Engineer: The target is the nitrogen fixation protein NifT: MKVMIRRNAAGELSAYVPKKDLEEPIVSQEKPEMWGGTVTLANGWQLVLPEMAEGTTLPITVDARKLAGSDD

The starting antibody Fv is: VH: EVQLVQSGAEVKKPGSSVKVSCKASGGTFSKSLISWVRQAPGQGLEWMGGIVPDLGIINYAQKFQGRVTITADESTSTAYMELSSLRSEDTAVYYCARENFITLNGLDSWGQGTLVTVSS VL: NFMLTQPHSVSESPGKTVTISCTRSSGNIGGNYVYWYQQRPGSAPTTVIYRDDERPSGVPDRFSGSIDSSSNSASLTISGLKTEDEADYYCQSEDDTPGILVFGGGTKLTVL

Structure prediction before any mutation:
């Protein structure tokens, strides 16, 4: 799914899913830089983020693979 | 570039089991879904189940629940599919296929297929 | 727990355009990516469209994919048909439960 990784107004990392008009904070990360690893969203979704070049800046839209969490 | 190499063709009697292997060459199963897909002669593709080895997630198609067992060995980059209580309608080519979660190109690597023939 | 329904066969002349439909029986087609595979006799399938509408390197730009939310369907369109396009085509999507894949029934394309 297409996911925009950005910081929200509170300065937290978040994932915005345009197709669902859904934005959720990232509450845990497998990797410190998040890229190439799994992140967990506040709604319980787990996404695998792609590998990215060192120094990749936010915001950025990427294709992510959902591994857990229900669609509503 | 990852290539999937499957074990050779098998001839089985009804009521027996078959175990097909799928080894990654030139890569690993890291951040991957490994699916097993079969195709009976003249028929379409049928998803049987899959495994995400990194997370220990295993899913089976409802039709095969209770007869299929999918496992993986990360140290050898090999996945296995075992189908029990074989019947003549299980005669098919069995493919393994990989989705890489980093690239999301779908099932972008397919094994060569393993023909399993079930006959008395 | 859904099905992807494709026409069993389609045919068209060289140089023309064909569209193969893939209709999702329940849930929303736009909720998960749709992939399209080409299979020639005696060969494993290969991807011709990934993530709804994107082409792998080496796939001609005459292959295109689209999603129609109103009909709850995906489409593979092949323009400028060539005899080499004669093959079986499958759509594939994922269940809302992650890691469960669903294939369409397949479409035999004949180029006459």
């Amino acid at each position: 799914m297409k996911v925009m990784i950005r910081r929200n107004a509170a300065g937290e990392l978040s994932a915005y899913v345009p197709k669902k008009d859904l934005e959720e904070p990232i509450v845990s990360q497998e990797k410190p830089e998040m890229w190439g690893g799994t992140v967990t969203l506040a709604n319980g979704w787990q996404l695998v983020l792609p590998e990215m070049a060192e120094g990749t800046t936010l915001p950025i839209t990427v294709d992510a693979r959902k591994l857990a969490g229900s669609d509503d | 570039e990852v290539q999937l190499v499957q074990s050779g063709a098998e001839v089985k009697k009804p009521g027996s089991s078959v175990k097909v292997s799928c080894k990654a060459s030139g890569g690993t199963f890291s951040k991957s879904l490994i699916s097993w897909v079969r195709q009976a002669p003249g028929q379409g593709l049928e998803w049987m189940g899959g495994i995400v080895p990194d997370l220990g997630i295993i899913n089976y198609a409802q039709k095969f629940q209770g007869r299929v067992t999918i496992t993986a060995d990360e140290s050898t980059s090999t996945a296995y599919m075992e189908l029990s209580s074989l019947r003549s309608e299980d005669t098919a080519v069995y493919y393994c296929a990989r989705e890489n979660f980093i690239t999301l190109n779908g099932l972008d690597s397919w094994g060569q297929g393993t023909l399993v023939t079930v006959s008395s | 727990n859904f099905m992807l329904t494709q026409p069993h066969s389609v045919s068209e002349s060289p140089g023309k355009t064909v569209t193969i439909s893939c209709t999702r029986s329940s849930g929303n087609i736009g909720g998960n990516y749709v992939y399209w595979y080409q299979q020639r006799p005696g060969s494993a399938p290969t991807t011709v469209i990934y993530r709804d509408d994107e082409r792998p390197s080496g796939v001609p730009d005459r292959f295109s994919g689209s999603i129609d939310s109103s009909s709850n369907s995906a489409s593979l369109t092949i323009s400028g048909l060539k005899t080499e396009d004669e093959a079986d085509y499958y759509c594939q999507s994922e269940d809302d439960t992650p890691g469960i894949l669903v294939f369409g029934g397949g479409t035999k394309l004949t180029v006459l």

Analyst: All structures and outcomes here come from comparing predictions, not from measurements.

Engineer: With H: and L: marking the sequentially numbered heavy and light chains, and target residues unprefixed, what do H:Glu99Gln and H:Phe101Trp do in CDR-H3?

Analyst: The pair is predicted to be harmful. In the starting parent, H:Glu99 forms a salt bridge with Arg65, while H:Phe101 rests against Val48, Arg65 and Leu67. Losing the charge or enlarging the ring could hurt, but this design cannot be placed reliably on the target.

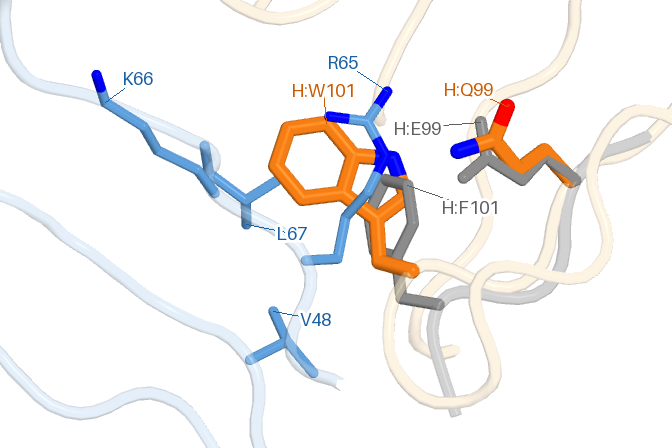
H:Glu99Gln and H:Phe101Trp are overlaid on the parent's pose near Val48, Arg65 and Leu67, with old side chains gray, new ones orange and target residues blue. In every panel, a dashed line is a polar contact in that particular model; a bond that most other predictions lack is treated as absent in the text.

Engineer: What about H:Leu55Tyr in CDR-H2 with L:Gly31Asp in CDR-L1?

Analyst: That is a predicted gain, and the design becomes the parent. The tyrosine keeps leucine's contact with Leu67 and also reaches Val48. Where glycine had no steady partner, L:Asp31 forms a salt bridge with Lys20, though it sits near the like-charged Asp71. Either mutation could be responsible.

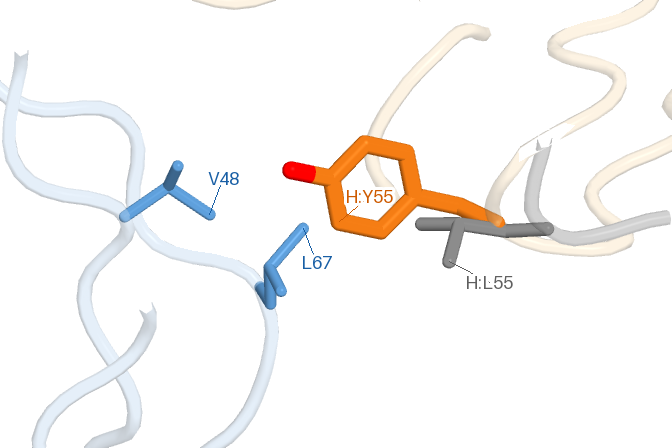
H:Leu55Tyr is shown beside Val48 and Leu67, with the old binder laid onto the new pose.

Engineer: And L:Tyr33Phe in CDR-L1 with L:Arg51Asn in CDR-L2?

Analyst: Together they are computed to be strongly unfavorable. The parent's L:Tyr33 hydrogen-bonds to Asp63 and the Lys2 backbone, and L:Arg51 makes a salt bridge with Asp63. Removing both hydroxyl and charge probably dismantles this polar cluster, though the new pose is too uncertain to tell.

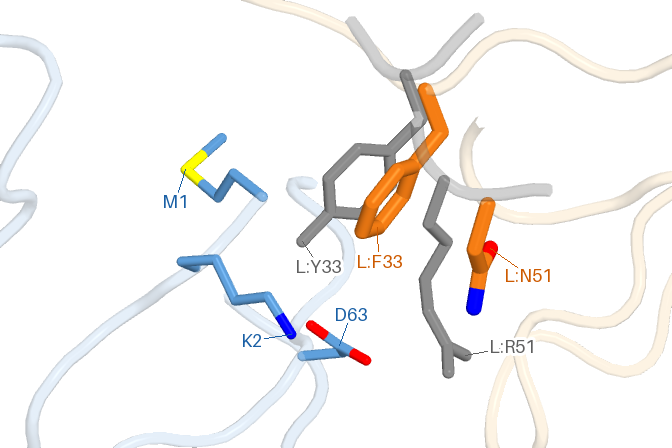
L:Tyr33Phe and L:Arg51Asn appear with Met1, Lys2 and Asp63.

Engineer: How does H:Phe101Leu fare alone?

Analyst: It brings a large predicted gain and is carried forward. Phenylalanine touched Arg65 and Leu67, with a backbone hydrogen bond to Arg65; leucine lies against Val48 and Arg65. Meanwhile, Glu30 gains a hydrogen bond from H:Tyr55 and a salt bridge with H:Lys31. The smaller side chain may fit these target strands better, letting neighboring loops settle.

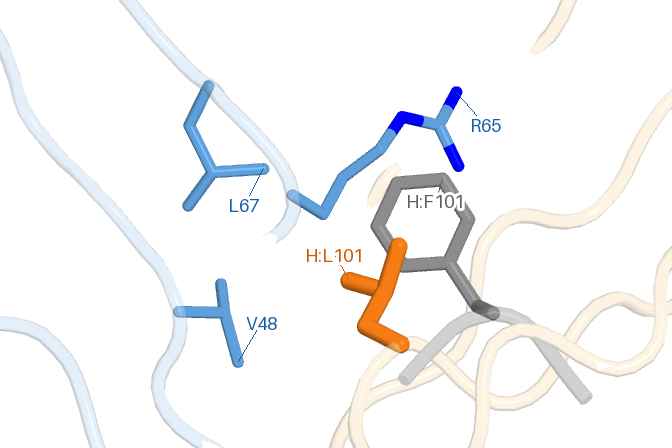
H:Phe101Leu is shown among Val48, Arg65 and Leu67.

Engineer: What happens with H:Ile102Val in CDR-H3 plus L:Tyr33Asn?

Analyst: They are predicted to be harmful. Valine keeps isoleucine's contacts with Pro50 and Glu51 but misses Gly36. Asparagine still hydrogen-bonds to Asp63, without the ring's packing against Met1 and Asp63. Either shortening could explain the loss.

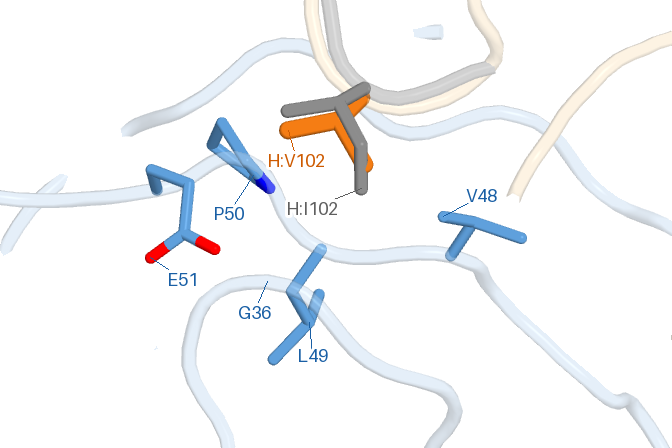
H:Ile102Val appears near Gly36, Pro50 and Glu51.

Engineer: Suppose H:Ile102Arg is paired with L:Asp96Lys in CDR-L3?

Analyst: The result is a predicted loss. Arginine adds a salt bridge with Glu51 and a hydrogen bond to the Gly36 backbone, but leaves Pro50 and approaches the target's positive Lys31. L:Lys96 only grazes Asp71 and Asp72. The new polar contacts may not repay the repulsion and lost packing.

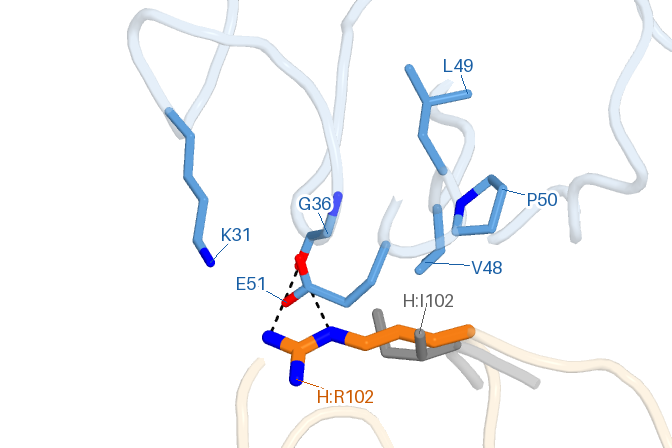
H:Ile102Arg is drawn with the target's Lys31, Gly36 and Glu51.

Engineer: What of H:Tyr55Leu with H:Asp108Pro in CDR-H3?

Analyst: That design is computed to be unfavorable. Leucine retains Thr38 but gives up Glu30 and Leu67. Neither residue at H:108 steadily touches the target, yet H:Leu104 shifts from Asp63, Ala64 and Arg65 to Pro50, so proline may be reshaping the loop.

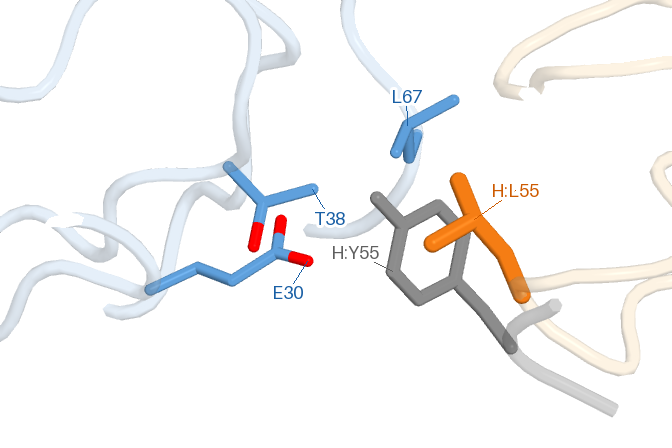
H:Tyr55Leu is shown with Glu30, Thr38 and Leu67.

Engineer: And two serines, L:Gly30Ser in CDR-L1 and L:Asp96Ser?

Analyst: They are predicted to be harmless, with no real gain, so the parent stays. L:30 hydrogen-bonds to Lys19 through its backbone, which serine does too. L:Ser96 removes a negative charge near Asp71 but makes only glancing contact.

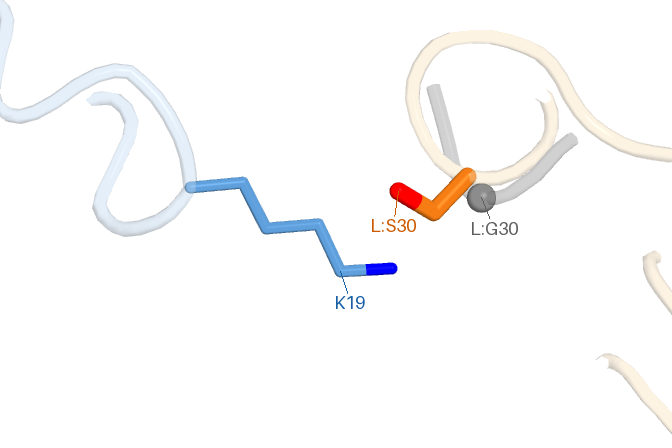
L:Gly30Ser appears beside Lys19.

Engineer: How about H:Tyr55His with H:Leu101Tyr?

Analyst: The predicted loss is large. Histidine holds on to Leu67 but no longer reaches Glu30 or Thr38. H:Tyr101 keeps Val48 and trades Arg65 for Leu67. Both positions surrender contacts, so this design cannot apportion the damage.

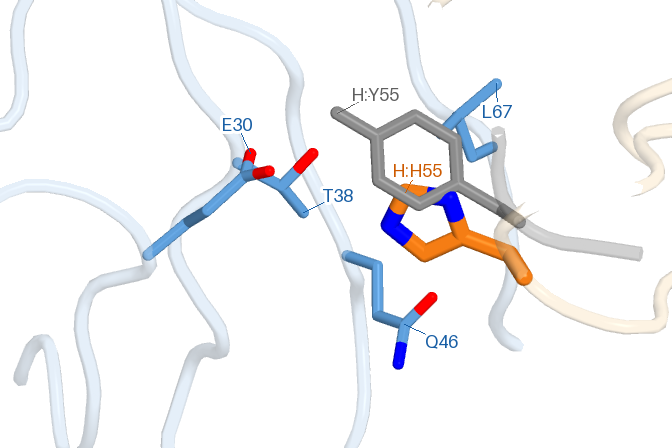
H:Tyr55His is drawn near Glu30, Thr38 and Leu67.

Engineer: What do H:Ile102Leu and L:Gly30Asp do?

Analyst: They are predicted to be helpful, and both enter the parent. The contacts don't explain why: H:Leu102 keeps Gly36 while losing Pro50 and Glu51, and L:Asp30 makes the same backbone bond as glycine. A negative charge near Lys19 might contribute.

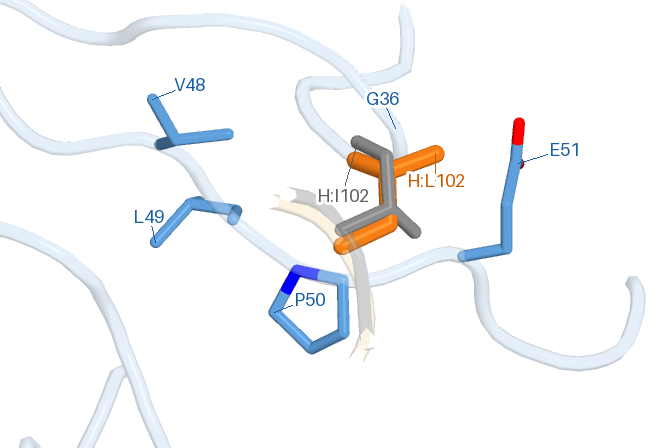
H:Ile102Leu is shown with Gly36, Pro50 and Glu51.

Engineer: What if H:Tyr55Leu comes with L:Asp96Gly?

Analyst: That combination is computed to be highly unfavorable. Leucine touches only Thr38, losing the Glu30 hydrogen bond and the packing against Glu30 and Leu67. L:Gly96 has no steady target contact and might add to the cost by loosening its loop.

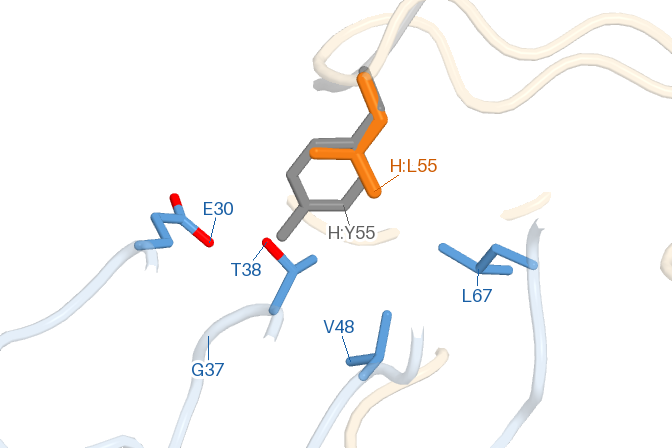
H:Tyr55Leu appears among Glu30, Thr38, Val48 and Leu67.

Engineer: And L:Tyr33Met by itself?

Analyst: It is predicted to be harmful. Methionine still lies against Asp63, but the hydrogen bond to it and the contact with Met1 disappear. A flexible nonpolar chain seems a poor substitute for a ring bearing a hydroxyl.

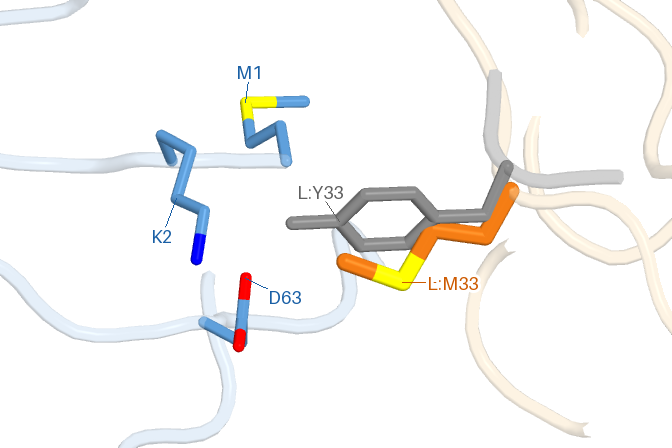
L:Tyr33Met is drawn beside Met1, Lys2 and Asp63.

Engineer: What does H:Leu101Tyr do alone?

Analyst: It causes a large predicted loss. Tyrosine keeps Val48 but loses Arg65, and L:Arg51 stops packing against Asp63. With the mutation isolated, the likely reading is that an aromatic ring fits this spot poorly.

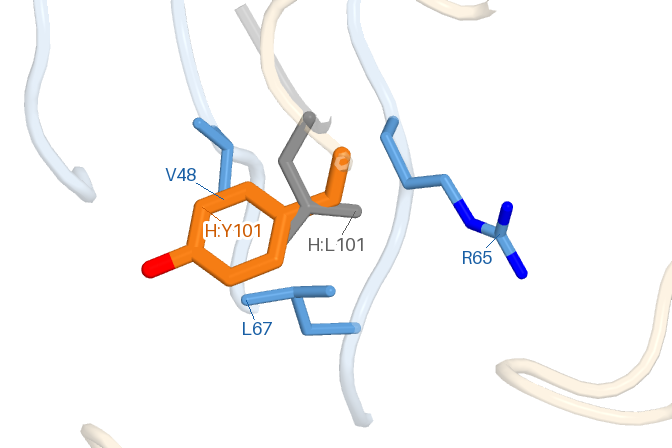
H:Leu101Tyr is shown against Val48, Arg65 and Leu67.

Engineer: How does H:Lys31Arg in CDR-H1 compare?

Analyst: It is computed to be unfavorable. The salt bridge with Glu30 survives, but arginine also comes close to the target's own Lys31. Its broader charged group probably adds repulsion.

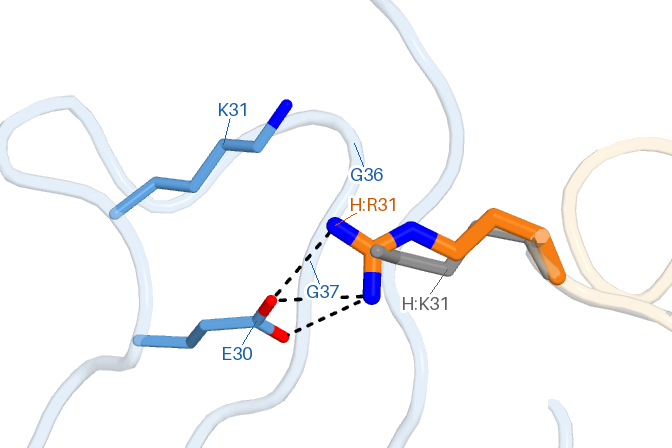
H:Lys31Arg appears with the target's Glu30 and Lys31.

Engineer: And reversing a charge with L:Asp96Arg?

Analyst: The mutation is predicted to be neutral and is not kept. Aspartate sat near the like-charged Asp71, whereas arginine forms a salt bridge with Asp72. Pairing with the target's very end, which may be mobile and exposed to water, seems worth little.

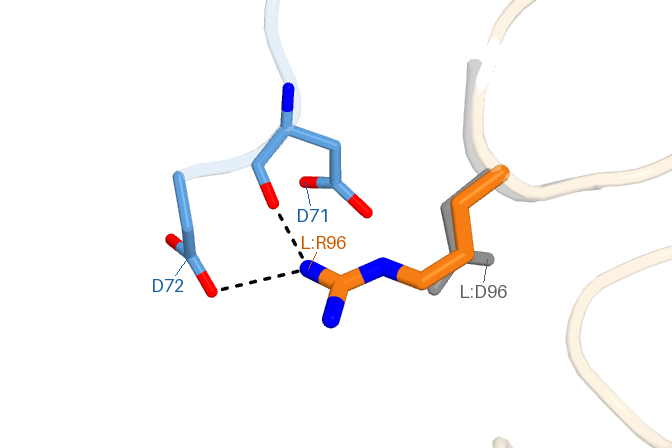
L:Asp96Arg is drawn next to Asp71 and Asp72.

Engineer: What about H:Tyr55Leu with H:Leu104Pro in CDR-H3?

Analyst: This pair gives a predicted loss. H:Leu55 retains only Leu67. H:Leu104 lay along Asp63, Ala64 and Arg65, but proline reaches just Arg65 and also constrains the backbone. Either smaller footprint could matter.

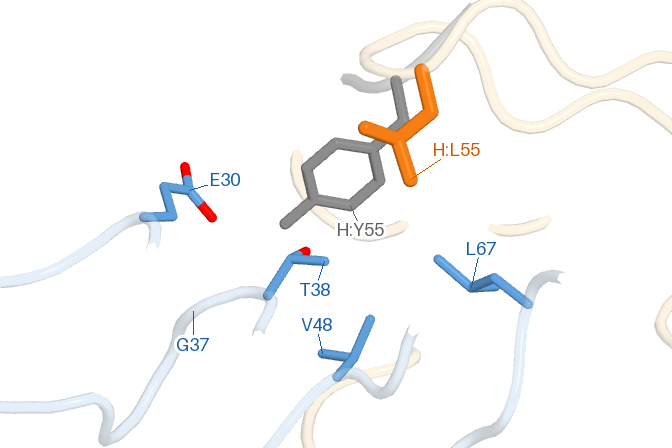
H:Tyr55Leu is shown near Glu30, Thr38 and Leu67.

Engineer: And H:Tyr55Glu with L:Asp96Leu?

Analyst: They are predicted to be harmful. Glutamate touches Leu67 and hydrogen-bonds to Thr38, but puts a negative charge beside Glu30, formerly tyrosine's hydrogen-bond partner. L:Leu96 merely brushes Asp71. Repulsion at Glu30 is a plausible cause, though it is not isolated.

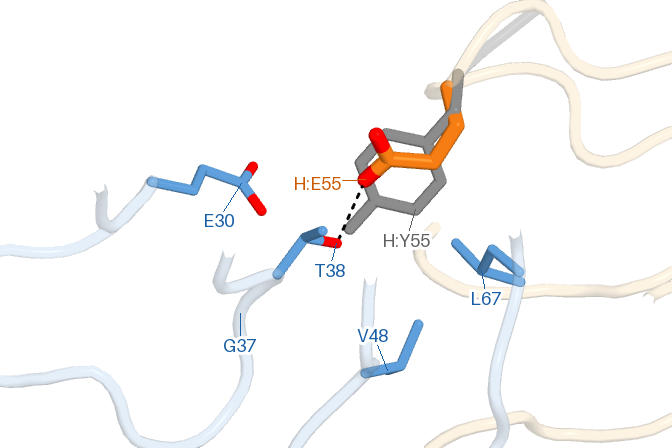
H:Tyr55Glu appears beside Glu30, Thr38 and Leu67.

Engineer: What comes of H:Leu101Trp with L:Pro98Ser in CDR-L3?

Analyst: The design is computed to be strongly unfavorable. Tryptophan adds a Leu67 contact and a backbone hydrogen bond to Arg65, yet H:Tyr55 loses Glu30 and Thr38, perhaps through crowding. L:Pro98 rested on Lys66, Leu67 and Ala68, whereas serine scarcely reaches Ala68. Both mutations may contribute.

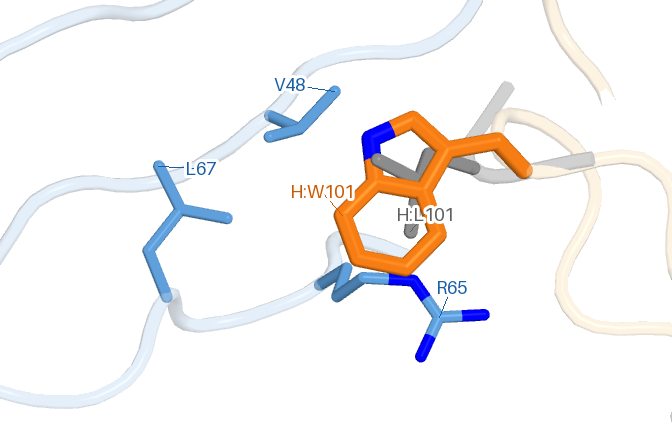
H:Leu101Trp is drawn with Val48, Arg65 and Leu67.

Engineer: Which design ranks highest overall?

Analyst: The one carrying H:Leu55Tyr, H:Phe101Leu, H:Ile102Leu, L:Gly30Asp and L:Gly31Asp, a large predicted gain over the start, with a confidently modelled interface.

Its sequence is: VH: EVQLVQSGAEVKKPGSSVKVSCKASGGTFSKSLISWVRQAPGQGLEWMGGIVPDYGIINYAQKFQGRVTITADESTSTAYMELSSLRSEDTAVYYCARENLLTLNGLDSWGQGTLVTVSS VL: NFMLTQPHSVSESPGKTVTISCTRSSGNIDDNYVYWYQQRPGSAPTTVIYRDDERPSGVPDRFSGSIDSSSNSASLTISGLKTEDEADYYCQSEDDTPGILVFGGGTKLTVL

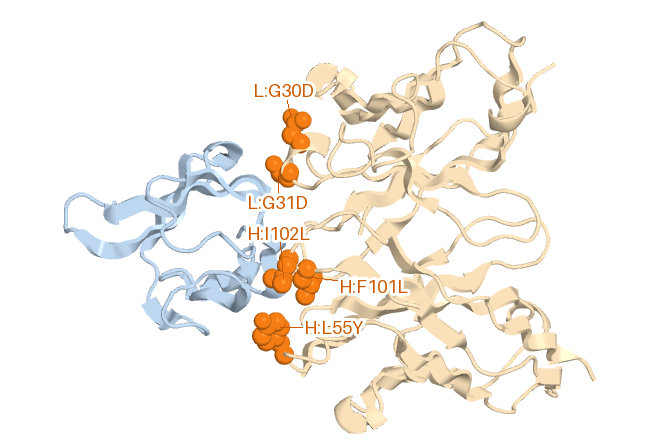
The whole final complex shows the target in pale blue and the binder in pale orange, with side chains that differ from the start as orange spheres.

Engineer: So what does NifT want from a binder?

Analyst: The predictions favor aliphatic packing on its strands, surrounded by matched polar contacts. The clearest preference is for leucine over an aromatic residue at H:101, against Val48 and Arg65. Single mutations also support tyrosine at L:33, bonding to Asp63, and lysine over arginine at H:31, paired with Glu30.

The other preferences rest on paired mutations and are less certain. Tyrosine at H:55 spans Glu30, Thr38 and Leu67, and every design replacing it ranks lower. H:Leu102, H:Leu104 and L:Pro98 supply nonpolar packing. Acidic L:Asp30 and L:Asp31 face Lys19 and Lys20, L:Arg51 meets Asp63, and H:Glu99 shares Arg65 with the unvaried L:Glu94.

Changing the charge at L:96 appears to offer little. The predictions favor avoiding bulky rings at H:101, prolines at H:104 or H:108, like charges beside the target's Glu30 and Lys31, and the removal of polar partners from Asp63 and Arg65.